# Nanobody mutants against a bacterial ABM domain-containing protein

The nanobody covers a surface of this bacterial ABM domain-containing protein where β-strands meet helices and their connecting loops. Aromatic and aliphatic side chains make up much of it, interspersed with charged and polar ones. Structures and outcomes alike come from computation, with no assay behind them.

Target sequence: MNIIVAGYLSIKAGKRDEFINASLEAVSQARKHPDCEDFSVSADPIDQNRVNIFEKWKSRASLDVFRAEGPDNGSFALIDAFHVAEYEIGTFCHKES

Starting nanobody: EVQLLESGGGEVQPGGSLRLSCAASGFTIDIDYMSWYRQAPGKQREWVSHIGDDDRIKYAESVKGRFTISRDNAKNTLYLQMSSLRAEDTAVYYCARFDLGNRFLPAVWGQGTLVTVKP

Co-folded model of the target and the binder:
């Protein structure tokens, strides 16, 4: 079951660049993980205090391992609010041609 | 073994109050970021509040002014005092711990306690 983690974070005013810089090691390590299909932490082009989050994992087990053992970036104190959720990807019926 | 155990859920009338507790074992609650999440029927689990190891507190906008997070380090217990409860507060409430390596969602979860707000 593929898992998507997506949404955004509200970051303390003036601290967004610090937050993104602190996340770079985690992004790099996640993207090297064979079960991580995508991982991004991106500045929002409109809201200066917003960081957009996207992760795609092949399984909950691989996501859970990364959550427990991923790099410490020390950036938690910079987050003012969380608007991030998990989505389990269902199977689509495709049309045969 | 790290464990979180919620209690204090139940049925309450609109405008009522409940106090949720979360007993932690296998770690010391004062050295981690602790949080409350909730999941209403048919909805995604959502962040409610957290308290950091420096006692800095944040609340989701939907509960600000009505809910109070706190901890008792001597009892290794996290609390959520809920007042002015509304129907939309009906959910399973989860105690959760953020790991330093998982800054977007908590790594350790309790099993949850059900809060039902009924007329």
């Amino acid at each position: 079951m593929n898992i998507i983690v997506a949404g955004y974070l509200s970051i303390k005013a003036g601290k967004r660049d610090e937050f993104i810089n602190a996340s770079l090691e985690a992004v790099s390590q996640a993207r090297k993980h064979p079960d991580c299909e995508d991982f991004s932490v991106s500045a929002d082009p409109i809201d200066q205090n917003r960081v957009n989050i996207f992760e795609k994992w092949k399984s909950r087990a691989s996501l859970d391992v990364f959550r427990a053992e991923g790099p410490d970036n020390g950036s938690f104190a910079l987050i003012d609010a969380f608007h991030v959720a998990e989505y389990e990807i269902g199977t689509f019926c495709h049309k045969e041609s | 073994e790290v464990q979180l155990l919620e209690s204090g859920g139940g049925e309450v009338q609109p405008g009522g109050s409940l106090r949720l507790s979360c007993a932690a074992s296998g770690f010391t609650i004062d050295i981690d970021y602790m949080s409350w999440y909730r999941q209403a029927p048919g909805k995604q689990r959502e962040w409610v509040s957290h308290i950091g190891d420096d006692d800095r507190i944040k609340y989701a906008e939907s509960v600000k002014g009505r809910f109070t997070i706190s901890r008792d380090n001597a009892k290794n217990t996290l609390y959520l005092q809920m007042s002015s409860l509304r129907a939309e507060d009906t959910a399973v409430y989860y105690c959760a711990r953020f790991d330093l390596g998982n800054r977007f969602l908590p790594a350790v979860w309790g099993q949850g306690t059900l809060v039902t707000v009924k007329p």

Numbering runs sequentially along each chain and follows no antibody scheme. All mutations are in the nanobody, and each mutant is compared with the parent sequence, the best design up to that point.

## R103L

R103L, in CDR3, leaves the modelled interaction about the same. The arginine rests against target N73, while the leucine only grazes N73, I79 and F82. The arginine's contact seems to be worth little here, and the parent sequence stands.

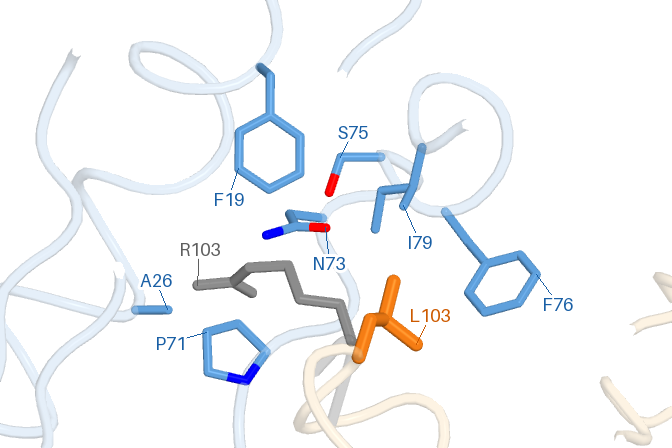
R103L near target N73, F76 and I79, with the old side chain in gray, the new one in orange and target residues in blue. The close-ups each come from a single predicted structure, whose polar contacts are dashed; the text goes by what most predictions agree on, which may be fewer bonds.

## L105I

L105I also makes no appreciable difference to the modelled interaction. This CDR3 side chain extends its contact from target E86 to V84 and A85, and binder N102 meets target F66, but the additions bring no gain. Leucine stays.

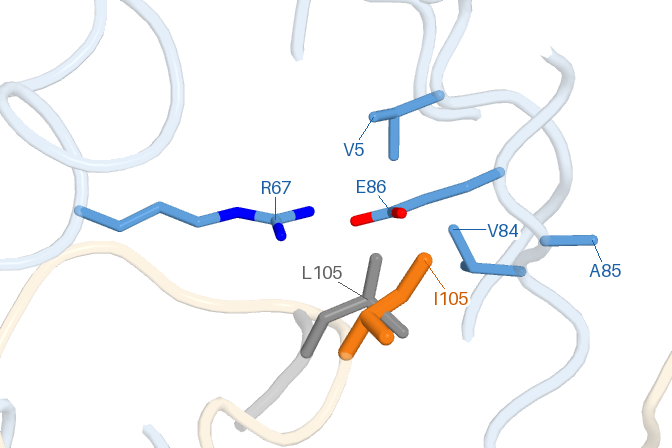
L105I beside target V84, A85 and E86.

## K58N

With K58N in CDR2, the modelled interaction gets stronger. The lysine forms a salt bridge with target D80, whereas the asparagine simply lies against it. Meanwhile binder R103 gains a salt bridge to target D72 and contact with F76, which may outweigh the lost ion pair. K58N is carried forward.

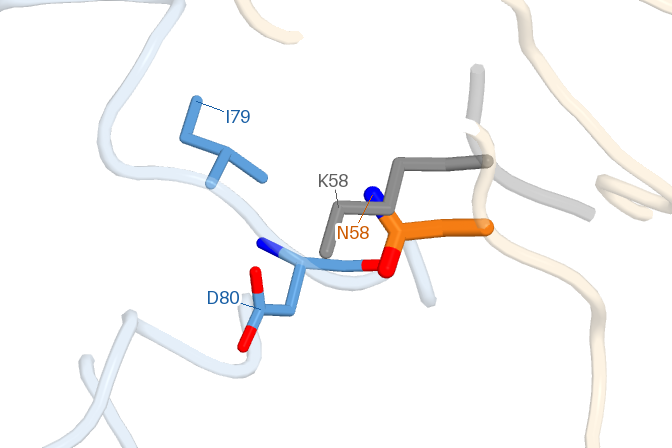
K58N with target I79 and D80.

## F104K

F104K makes the modelled interaction far weaker. The CDR3 phenylalanine nestles among target L9, F39, V41 and I53, all hydrophobic strand residues. The mutant cannot be placed reliably on the target, so its contacts are unknown, but burying a charge in that patch would probably be costly. F104 is retained.

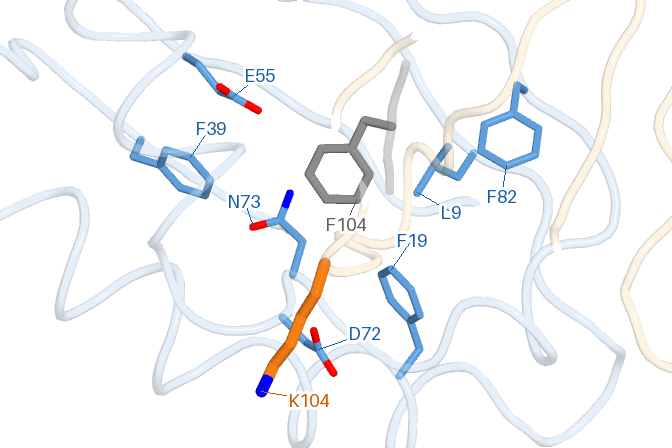
F104K overlaid on the parent's pose, with target L9, F19, F39 and E55.

## R56N

The modelled interaction strengthens with R56N, in CDR2. The arginine hardly reaches target A77, and in the starting complex it lies near the similarly charged K12. The asparagine brushes target K12, F76, A77 and I79, while binder N58 gains a hydrogen bond to the backbone of target I79. That bond and relief from charge repulsion are both plausible reasons. R56N joins the parent sequence.

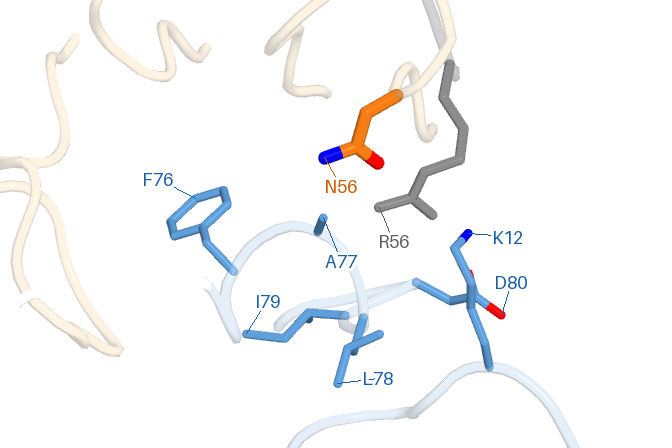
R56N among target K12, F76, A77 and I79.

## L100V

L100V, in CDR3, has little effect on the modelled interaction. Leucine leans on target D72, and the shorter valine only skims R67 and D72. A hydrocarbon against a carboxylate presumably offers little to lose. The mutation is not kept.

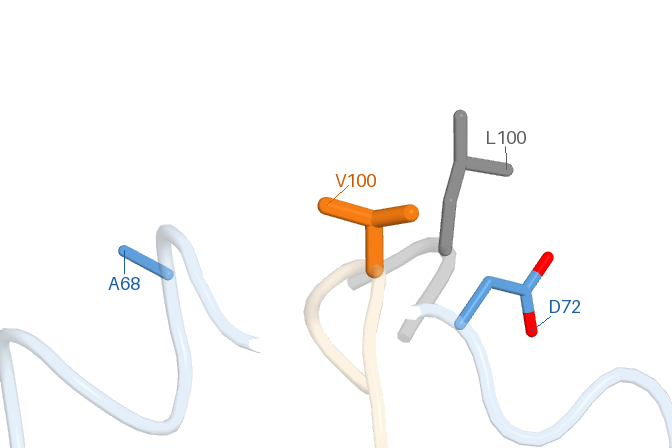
L100V near target A68 and D72.

## R103S+L105Y

Together, the CDR3 mutations R103S+L105Y give a stronger modelled interaction. By now R103 has only glancing contact with target F76 and F82, and the serine is just as loosely associated with R67. The tyrosine covers target V84, A85 and E86 as the leucine does, though without reaching V5, and binder F104 adds target F19. This comparison cannot divide the credit, and both mutations enter the parent sequence.

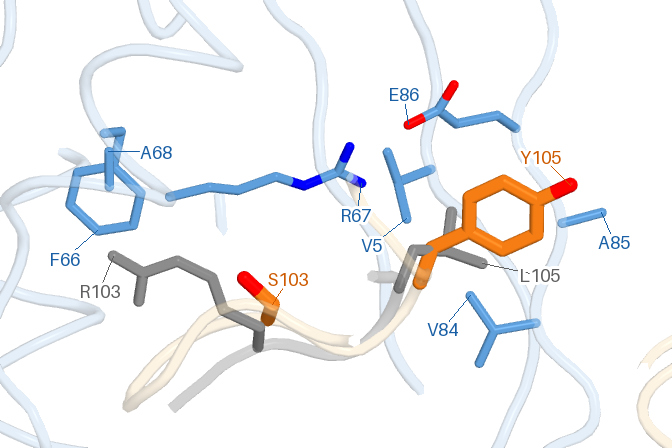
R103S+L105Y with target R67, V84, A85 and E86.

## Y33I+H50W

Y33I+H50W, spanning CDR1 and CDR2, weakens the modelled interaction. Isoleucine keeps the tyrosine's contact with target F76, and tryptophan adds F76 and A77 to the histidine's contact with F82. In the framework, W47 picks up target D80 while Q44 loses its packing against target Y87. The bulky indole may shift how the nanobody sits, but either mutation could be responsible, and both are dropped.

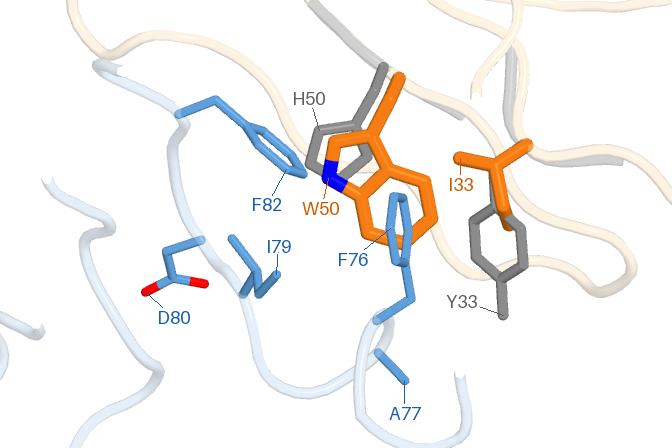
Y33I+H50W around target F76, A77 and F82.

## N58E+F104G

The modelled interaction becomes much weaker with N58E+F104G. Glutamate gives up the asparagine's hydrogen bond to target I79 and forms a salt bridge with K12, but also sits against the negatively charged D80. Glycine removes the ring that contacts target L9, F19, F39, V41, I53 and V84, leaving faint contact with F82 and V84. Given F104K, the vacated hydrophobic patch is the likelier cause, although the mutations are not separated here. Neither is kept.

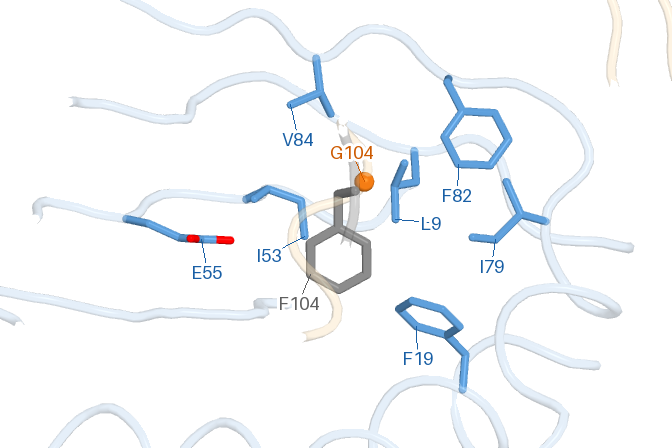
F104G with target L9, F19, I53 and V84.

## Y105L

Restoring leucine through Y105L yields a weaker modelled interaction, so the tyrosine matters in its own right alongside S103. Both side chains lie along target V84, A85 and E86. In the mutant, target R67 gains a hydrogen bond from binder S103 and loses contact with binder D99. A flat ring may cover this strand better than leucine or isoleucine, though the contacts alone don't establish that. Y105 stays.

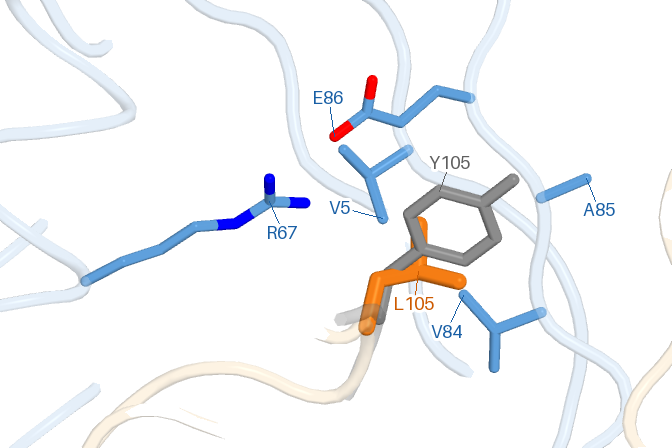
Y105L alongside target V84, A85 and E86.

## L100V in the S103, Y105 background

In this background, L100V again leaves the modelled interaction essentially unchanged. The leucine is only just within reach of target R67 and D72, and the valine settles against R67. The position seems indifferent to the choice, and the parent sequence keeps leucine.

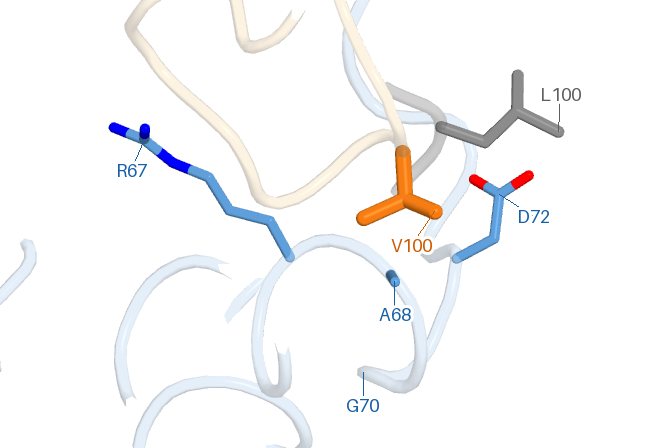
L100V next to target R67 and D72.

## D99W

The modelled interaction holds steady with D99W, in CDR3. Aspartate contacts target R67, and tryptophan reaches both R67 and A68, while the backbone of binder G101 gains a hydrogen bond to target N73. Carboxylates and aromatic rings can both partner arginine, which may explain the tolerance. D99 remains.

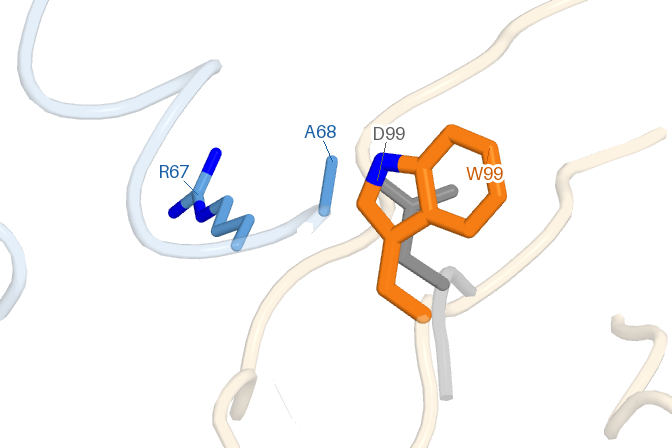
D99W with target R67 and A68.

## F98M+G101A

F98M+G101A, both in CDR3, makes the modelled interaction weaker. Methionine still meets target F76 and F82, and the light contacts of position 101 move from target P71, D72, N73 and S75 to R67, G70 and D72. Binder D99 loses target R67, and binder F104 loses target V41. Removing the ring or restricting the glycine's backbone freedom could each unsettle the loop. The pair is set aside.

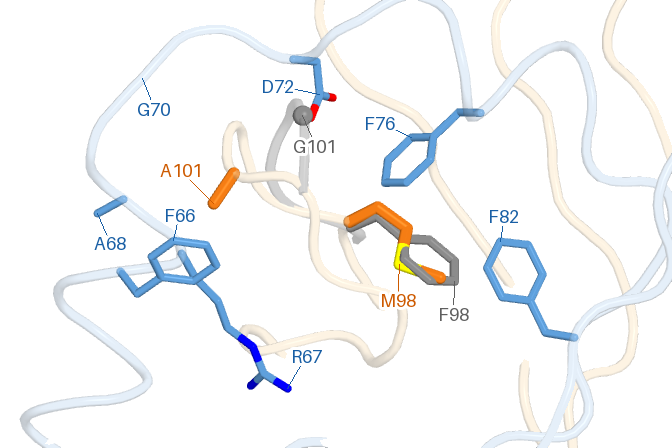
F98M+G101A near target R67, D72, F76 and F82.

## F98I

F98I on its own weakens the modelled interaction. Isoleucine keeps the phenylalanine's partners, target F76 and F82, but the loop's other contacts change. Binder N102 reaches target G70 and binder S103 hydrogen-bonds to target R67, while binder D99 and F104 lose target R67 and V84, respectively. An aromatic ring probably fits the two target phenylalanines better and helps position the loop. F98 is retained.

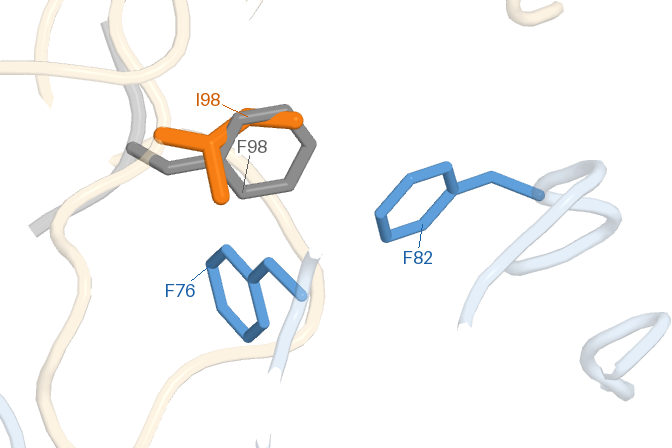
F98I against target F76 and F82.

## Y33M

Y33M, in CDR1, neither strengthens nor weakens the modelled interaction noticeably. Methionine preserves the tyrosine's contact with target F76 and adds F82, suggesting that a flexible hydrophobic chain can stand in for this ring. The parent sequence is unchanged.

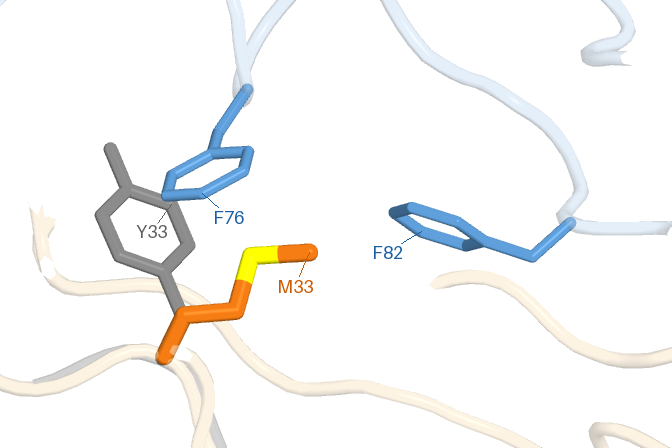
Y33M beside target F76 and F82.

## N56W

With N56W, the modelled interaction stays about level. Asparagine scarcely meets target F76 and A77, whereas tryptophan lies against both and hydrogen-bonds to the A77 backbone. That such different neutral residues fare alike suggests that shedding arginine's charge matters more here than adding contact. N56 is kept.

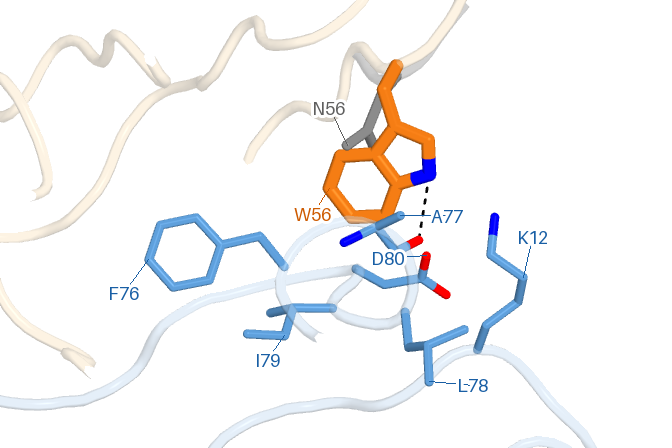
N56W with target K12, F76 and A77.

## R56N+K58N+R103S+L105Y

The best design of the series carries R56N+K58N+R103S+L105Y. Its modelled interaction is far stronger than that of the starting nanobody, and its interface is predicted with confidence.

Final sequence: EVQLLESGGGEVQPGGSLRLSCAASGFTIDIDYMSWYRQAPGKQREWVSHIGDDDNINYAESVKGRFTISRDNAKNTLYLQMSSLRAEDTAVYYCARFDLGNSFYPAVWGQGTLVTVKP

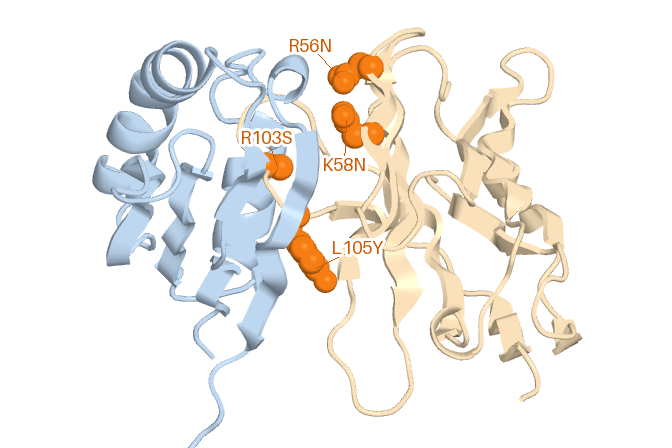
The whole final complex, with the target in pale blue, the nanobody in pale orange and the side chains of R56N+K58N+R103S+L105Y as orange spheres.

## What this target wants from a binder

Above all, the predictions favor a large hydrophobic side chain at binder position 104, where phenylalanine sits among target L9, F19, F39, V41, I53 and V84. They also favor aromatic rings at 98, against target F76 and F82, and at 105, along target V84 to E86. Framework Q44 contacts target Y87 and framework W47 contacts target A81 and F82, though neither is tested by mutation.

In CDR2, neutral residues do better than the starting positive ones: asparagine or tryptophan at 56, and asparagine at 58, where it can reach the target backbone. Binder positions 33, 99, 100 and 103 tolerate the single mutations tried.

The predictions argue against a charge or a missing side chain at 104, branched aliphatic residues at 98 or 105, and the pairs Y33I+H50W and F98M+G101A. Extra contact alone is a poor guide on this surface, since several mutants touch more of the target without any predicted gain.